# Editing a nanobody against V-set and immunoglobulin domain-containing protein 10

The target is an Ig-like C2-type domain of human V-set and immunoglobulin domain-containing protein 10.

Target sequence: PSLLSEPMKTCFTGGNVTLTCQVSGAYPPAKILWLRNLTQPEVIIQPSSRHLITQDGQNSTLTIHNCSQDLDEGYYICRADSPVGVREMEIWLS

Starting nanobody, numbered sequentially along the chain: QVQLVESGGGLVQPGRSLRLSCAASGYDLDNVKRAWYRQAPGKQRELVASIRLIAGANYADSVKGRFTISRDNGKNTVYLQMNSLKPEDTAVYYCNVDDTQYWGQGTQVTVSS

Structure prediction before any mutation:
């Protein structure tokens, strides 16, 4: 499987931003997880009032509401699990 | 199945260096996080260092400035360069992929006079 994502995104303070992760070459569709590279071990991002996670076929989005630099800046990881392997992409949010 | 093989451990005097290697196989690990953990007798396994392709490396405070994690994408291999070794670095060192349940057999590092 292959992952396609924008390598960086910008969120205006108080606004919303959507990170997108697309899987190709996987069937059945891969399970997509979002992780935050803030701690070790990295934590899987759970849906919440500030984090909306969707998956539509081979596309997953993470929408971050009410952005702030102190809370949200950093690397986010899109992880695609499939029967043939695991692929990850790193996305910088500023 | 992910298969992990550590190598490079041994007995060395304090102040010396060792370089550990971890070869991984079993499925595609191109952009996956790689890590080194260690476990001393009677202690819990602890993170020593981890590395991602873009976000870079993280280190435990006790090894910062002395240890360096690196990766060789062409060989699907990660390394841990351990300089200025101290007796408290004595442990079995394990590599790990993406904080999964898959671990290698470990390689013993003993630092003693």
């Amino acid at each position: 499987p292959s992952l396609l994502s924008e390598p960086m995104k910008t969120c205006f303070t108080g606004g919303n931003v959507t990170l997108t992760c697309q899987v190709s070459g996987a069937y059945p569709p891969a399970k997509i997880l979002w992780l935050r590279n803030l701690t070790q071990p990295e934590v899987i991002i759970q849906p919440s009032s500030r984090h909306l996670i969707t998956q539509d076929g081979q596309n997953s989005t993470l929408t971050i509401h009410n952005c702030s630099q102190d809370l949200d800046e950093g690397y986010y990881i899109c992880r695609a699990d499939s029967p043939v392997g695991v692929r990850e992409m790193e996305i910088w949010l500023s | 199945q992910v298969q992990l093989v550590e190598s490079g451990g041994g007995l060395v005097q304090p102040g010396r260096s060792l370089r550990l290697s971890c070869a991984a196989s079993g499925y595609d690990l191109d952009n996956v996080k790689r890590a080194w953990y260690r476990q001393a007798p009677g202690k819990q396994r602890e993170l020593v260092a981890s590395i991602r392709l873009i976000a870079g490396a993280n280190y435990a405070d006790s090894v910062k400035g002395r240890f360096t994690i690196s990766r060789d994408n062409g060989k699907n291999t990660v390394y841990l360069q351990m300089n200025s070794l101290k007796p408290e670095d004595t442990a079995v060192y394990y590599c790990n992929v993406d904080d999964t349940q898959y671990w290698g057999q470990g390689t013993q590092v003993t630092v003693s006079s």

None of these binders has been made or assayed; structures and binding effects alike are predictions.

Round 1. What Asn58Ser does to predicted binding is leave it about as it is. Asn58, in the binder's CDR2, rests against target Gln40, and the shorter serine does the same. Either small polar side chain appears adequate for this contact. The starting nanobody remains the best design so far.

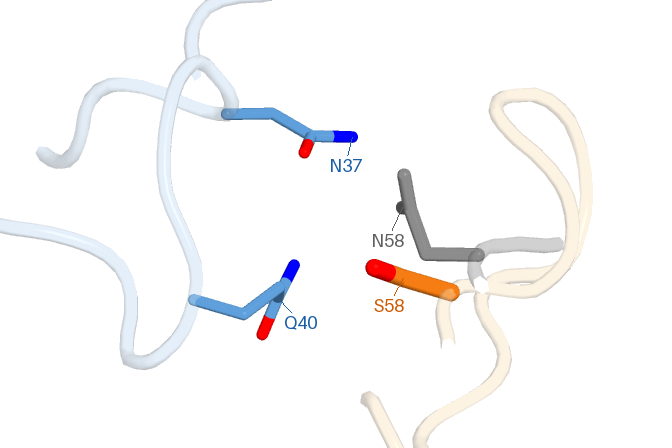
Asn58Ser beside target Asn37 and Gln40, with the old side chain gray, the new one orange and target residues blue. The close-ups each come from a single predicted structure, whose polar contacts are dashed; the text counts only contacts that most of the models share.

Round 2. It would seem that Ser50Gly with Asn58Gln leaves predicted affinity lower. Before these CDR2 edits, Ser50 grazes target Gln40 and Asn58 lies against it; afterward the binder has no reliable placement on the target. Glycine may loosen the backbone, or the longer glutamine may fit poorly. Neither edit is kept.

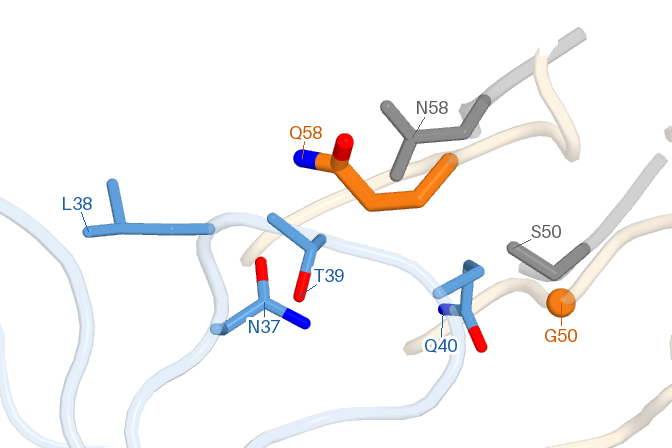
Asn58Gln and Ser50Gly with target Asn37, Leu38, Thr39 and Gln40.

Round 3. In the variant with Asp28Asn and Ala55Phe, modelled recognition of the target is poorer. Asp28 in CDR1 forms a salt bridge with target Arg87, which a neutral amide cannot reproduce. Ala55 in CDR2 touches target Tyr75 and hydrogen-bonds through its backbone to target Glu90. The variant has no dependable bound structure, so lost charge and added bulk both remain possible causes, and the pair is dropped.

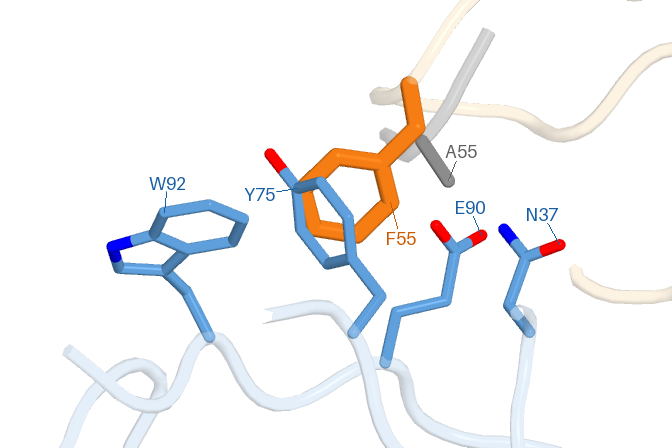
Ala55Phe, laid onto the earlier design's pose, near target Tyr75, Glu90 and Trp92.

Round 4. After Tyr27His and Ser50Lys, computed binding is worse than that of the best design so far. Tyr27 in CDR1 covers target Gly85 and Val86, a nonpolar patch that may suit histidine less well. Lysine puts a long, charged chain where serine only brushes target Gln40. No convincing complex emerges to distinguish these explanations, and both edits are discarded.

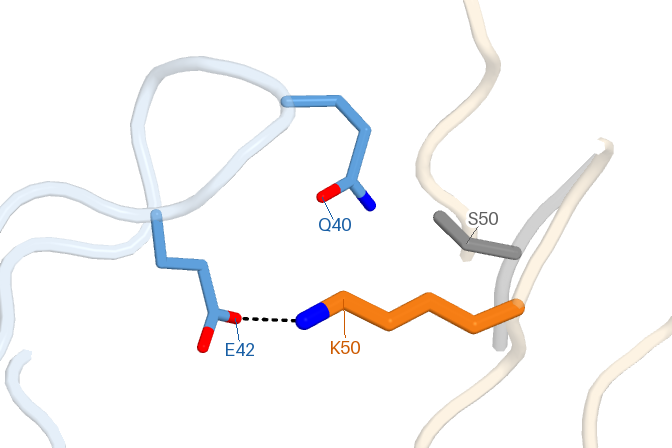
Ser50Lys near target Gln40 and Glu42.

Round 5. What Ser50Asn and Ala55Gly are predicted to do to binding is weaken it. Glycine lacks the methyl group that Ala55 presents near target Tyr75, and it may loosen the backbone that bonds to target Glu90. Asparagine meanwhile adds bulk near target Gln40. The variant's placement is uncertain, either edit could be responsible, and neither is carried forward.

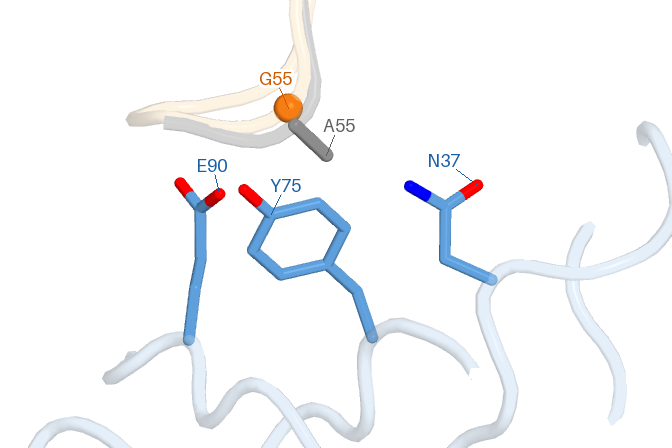
Ala55Gly, superimposed on the earlier design's pose, with target Asn37, Tyr75 and Glu90.

Round 6. Arg52Asn with Ala55His would seem to leave modelled affinity lower. Arg52 in CDR2 forms salt bridges with target Glu42 and Glu88 and lies against target Ile77 and Glu90. Asparagine has neither the charge nor the reach for this acidic patch, while histidine introduces a ring beside target Tyr75. The variant cannot be placed with confidence and is set aside, with the two effects unseparated.

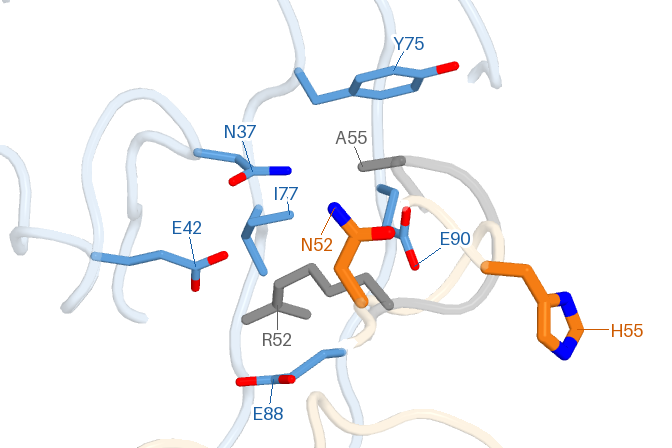
Arg52Asn and Ala55His, laid onto the earlier design's pose, among target Glu42, Tyr75, Ile77, Glu88 and Glu90.

Round 7. In the variant with Tyr27Phe and Ala55Leu, predicted recognition is poorer. Phenylalanine retains the ring that meets target Gly85 and Val86, losing only a hydroxyl, whereas leucine considerably enlarges the side chain facing target Tyr75. Crowding there is plausible, but no trustworthy structure is available to confirm it. The pair is not kept.

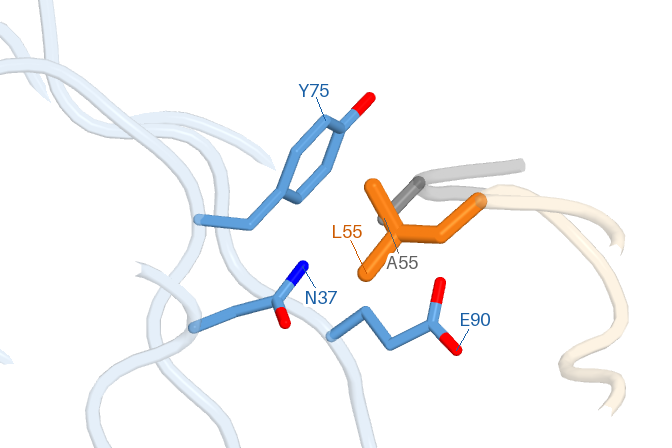
Ala55Leu near target Asn37, Tyr75 and Glu90.

Round 8. Binding after Ser50Glu and Asp98Asn is expected to be worse than that of the best design so far. Asp98 in CDR3 has mixed surroundings: it pairs with target Arg79 but sits near the like charge of target Glu88. Asparagine removes both attraction and repulsion, and the new glutamate may be unwelcome near target Glu42. With no settled pose, the cause stays open, and both edits are dropped.

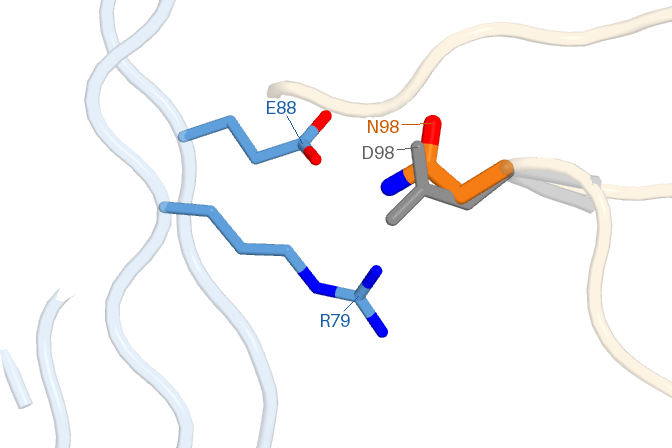
Asp98Asn, overlaid on the earlier design's pose, with target Arg79 and Glu88.

Round 9. What Arg52Asn alone does to computed binding is weaken it. This isolates one edit from round 6 and shows that it is enough to cost the binder a well-defined position on the target. The salt bridges from Arg52 to target Glu42 and Glu88, together with its packing against target Ile77, probably anchor CDR2. Arginine stays.

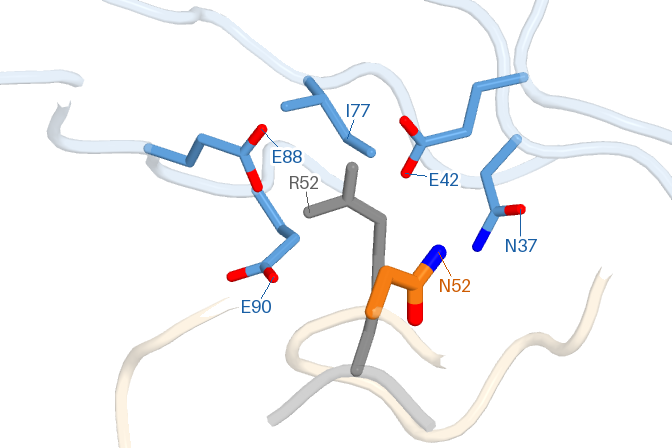
Arg52Asn among target Glu42, Ile77, Glu88 and Glu90.

Round 10. It would seem that Asp30Tyr leaves predicted affinity higher. Asp30 in CDR1 has no lasting contact with the target, but Tyr30 lies against target Arg87 and makes backbone-to-backbone hydrogen bonds with target Val86 and Glu88. Nearby, binder Tyr27 gains contact with target Val84, and binder Val32 with target Val86. Because the new hydrogen bonds belong to the main chain, tyrosine probably helps by settling the loop along this target strand. The variant becomes the best design so far.

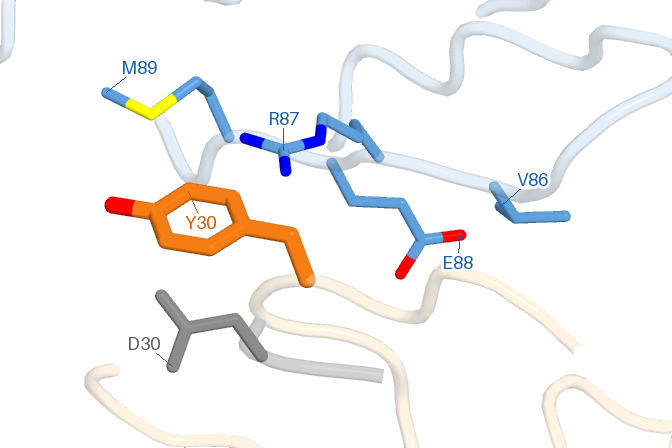
Asp30Tyr alongside target Val86, Arg87, Glu88 and Met89.

Round 11. In the variant with Leu29Phe and Ala55Tyr, modelled recognition is far poorer. Leu29 in CDR1 only skims target Val86, and Ala55 sits against target Tyr75. Both give way to aromatic residues, and no credible complex results. The rings may distort CDR1 or displace the CDR2 backbone from target Glu90. Neither is retained.

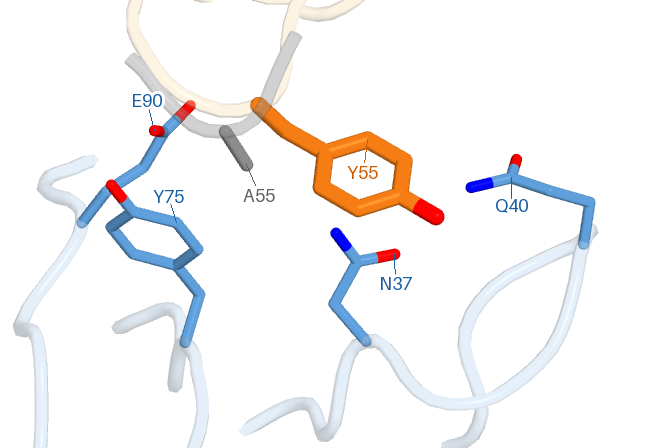
Ala55Tyr with target Asn37, Gln40, Tyr75 and Glu90.

Round 12. After Leu29Ile and Asp99Leu, predicted binding is worse than that of the best design so far. Ile29 touches target Val86 as lightly as leucine does, while Leu99 in CDR3 loses the aspartate's faint contacts with target Pro41 and Glu42. Elsewhere, binder Arg52 and Asp98 lose their packing against target Glu42 and Arg79, respectively. The gains, including backbone hydrogen bonds from binder Lys33 to target Glu88 and from binder Asp98 to target Arg79, apparently do not compensate. The edits are discarded.

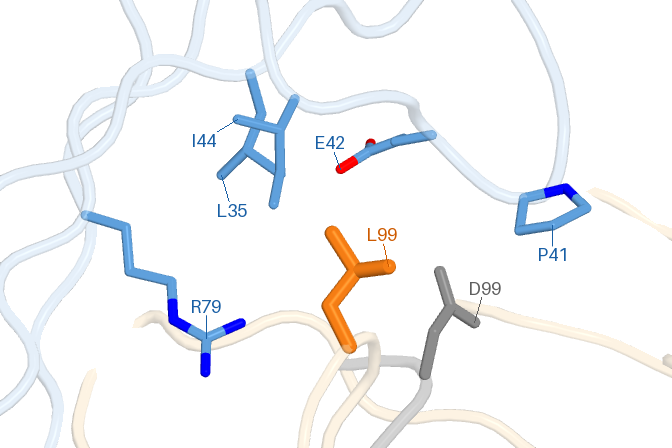
Asp99Leu near target Pro41, Glu42 and Arg79.

Round 13. What Tyr30Asp and Lys33Arg do to modelled binding is weaken it. The restored Asp30 now forms a salt bridge with target Arg87 but lacks the tyrosine's backbone pairing with target Val86 and Glu88. Also in CDR1, Arg33 keeps the lysine's hydrogen bond to target Gln40, loses its contact with target Glu42 and gains a backbone bond to target Glu88. Strand pairing may be worth more than the new salt bridge, although Arg33 could share the blame. Tyr30 and Lys33 stay.

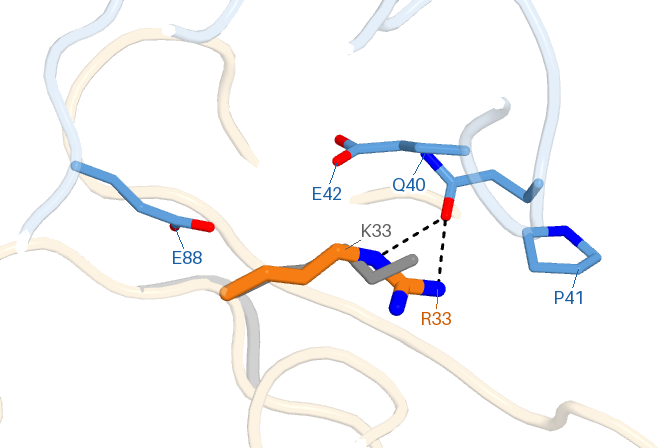
Lys33Arg with target Gln40, Pro41, Glu42 and Glu88.

Round 14. Asn58Val with Gln101Asp would seem to leave computed affinity higher. Val58 touches target Gln40 more lightly than asparagine does, and binder position 101 in CDR3 makes no consistent contact before or after. The contacts do not explain the gain, and neither edit can be credited alone. Both join Tyr30 in the best design so far.

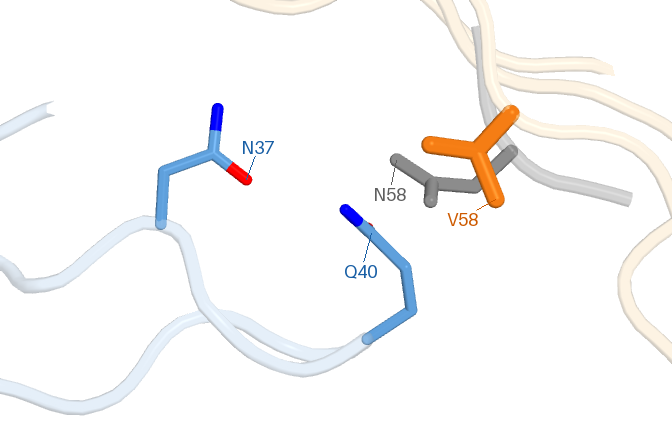
Asn58Val beside target Asn37 and Gln40.

Round 15. In the variant with Lys33Arg and Asp99Leu, predicted recognition is poorer. Arg33 preserves the contacts with target Gln40 and Glu42. Leu99 trades the aspartate's contact with target Pro41 for packing against target Arg79 and Val86, while its neighbor, binder Asp98, loses its salt bridge to that arginine and approaches the negative charge of target Glu42. This poorer charge arrangement may outweigh the new packing and an added hydrogen bond from binder Ser50 to target Gln40. The pair is dropped.

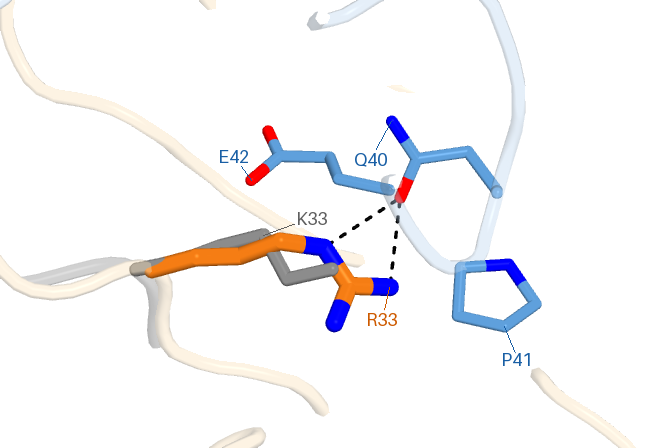
Lys33Arg near target Gln40, Pro41 and Glu42.

Round 16. Binding after Tyr27Phe and Asp98Phe is predicted to be better than that of the best design so far. Phe27 gives up a hydrogen bond to the backbone of target Ser82 but adds target Pro83 to its contacts with target Val84 and Gly85. Phe98 replaces the salt bridge to target Arg79 with a backbone hydrogen bond and lies against both that arginine and target Val86. The repulsion from target Glu88 disappears, and binder Lys33 gains a backbone bond to that glutamate. Nonpolar rings appear to suit these surfaces, though their separate contributions are unknown. Both edits are carried forward.

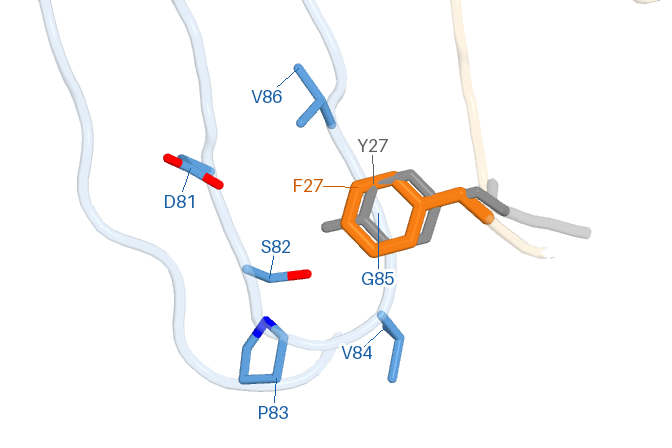
Tyr27Phe beside target Ser82, Pro83, Val84 and Gly85.

Round 17. What Arg52Ala and Leu53Ile are expected to do to binding is weaken it greatly. Alanine cannot bridge target Glu42 and Glu88, and the branching of isoleucine near the main chain may disturb the backbone bond from binder Leu53 to target Glu90. The variant has no reliable bound arrangement. Round 9 suggests that the missing arginine accounts for at least part of the loss. Neither edit is kept.

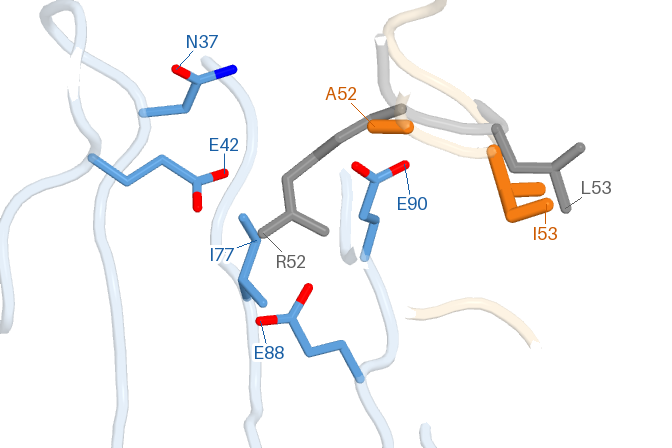
Arg52Ala and Leu53Ile with target Glu42, Ile77, Glu88 and Glu90.

Round 18. It would seem that Phe98Leu leaves predicted affinity lower. Leucine still meets target Arg79 and Val86, but the backbone hydrogen bond to the arginine is gone, and binder Phe27 loses contact with target Pro83. New contacts from binder Ser50 and Val58 to target Gln40 do not make up the difference. Hydrophobicity alone thus appears insufficient, and the broad, flat ring may seat CDR3 better. Phe98 stays.

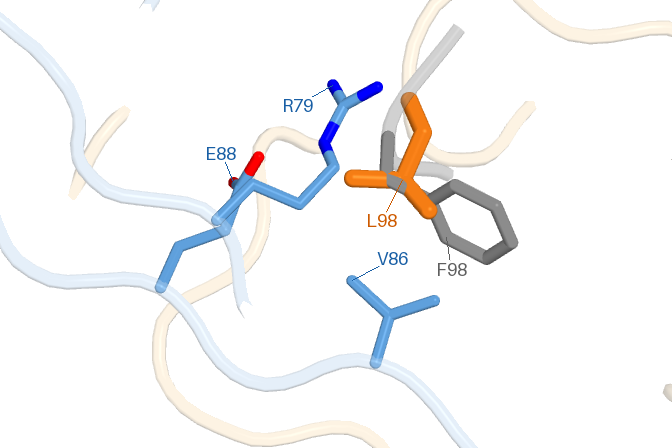
Phe98Leu among target Arg79, Val86 and Glu88.

Round 19. In the variant with Lys33Ser and Arg52Lys, computed recognition is far poorer. Serine is probably too short to reach target Gln40 and Glu42 as Lys33 does. Lys52 retains a positive charge but lacks the broad guanidinium group with which arginine can engage two glutamates. No dependable complex is found, so the loss cannot be divided between the edits, and both are discarded.

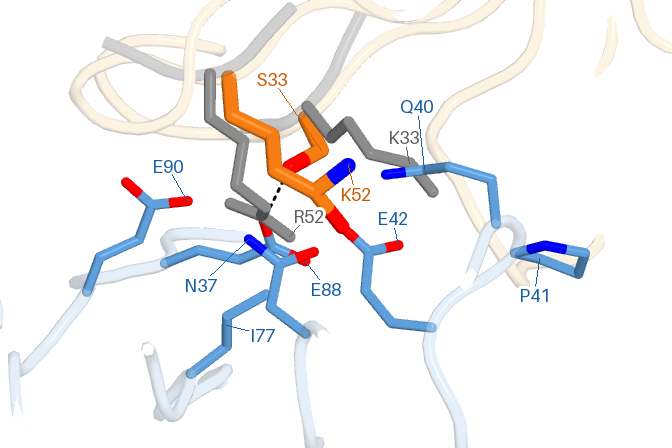
Arg52Lys and Lys33Ser with target Gln40, Glu42, Glu88 and Glu90.

The best design overall comes from round 16 and carries Tyr27Phe, Asp30Tyr, Asn58Val, Asp98Phe and Gln101Asp. It is predicted to bind far better than the starting nanobody, with moderate confidence in the modelled interface.

Final sequence: QVQLVESGGGLVQPGRSLRLSCAASGFDLYNVKRAWYRQAPGKQRELVASIRLIAGAVYADSVKGRFTISRDNGKNTVYLQMNSLKPEDTAVYYCNVFDTDYWGQGTQVTVSS

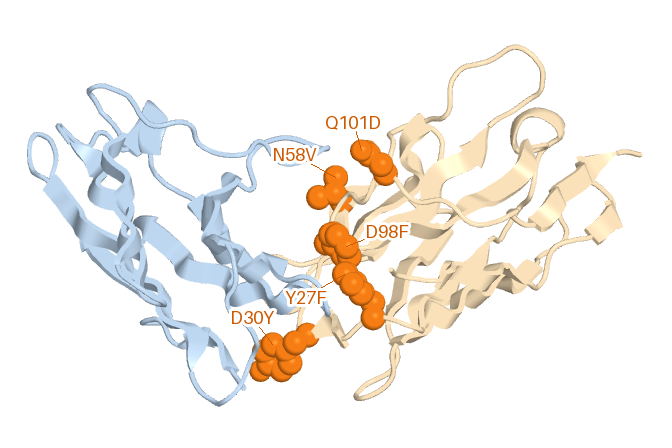
The whole final complex, with the target pale blue, the binder pale orange and the side chains that differ from the start as orange spheres.

The predictions favor a binder that lays CDR1 along target Val84 to Glu88. Binder Asp28 and Tyr30 pair their backbones with this stretch, the aspartate also forming a salt bridge with target Arg87 and the tyrosine resting against it. Aromatic side chains are favored at binder position 98, where phenylalanine outperforms leucine against target Arg79 and Val86, and appear well suited to position 27, over target Pro83 to Gly85. Binder Val58 and Asp101 are favored as a pair, for no evident structural reason.

The target's acidic patch calls for long, positive side chains in these models. The clearest case is binder Arg52, bridging target Glu42 and Glu88, with binder Lys33 nearby on target Gln40 and Glu42. The backbone of binder Leu53 to Ala55 holds target Glu90.

The predictions argue against replacing binder Arg52. They also suggest leaving binder Leu29, Lys33, Ser50, Ala55 and Asp99 unchanged, and in particular avoiding bulk beside target Tyr75, although this advice is less certain because every edit at those positions comes paired with another.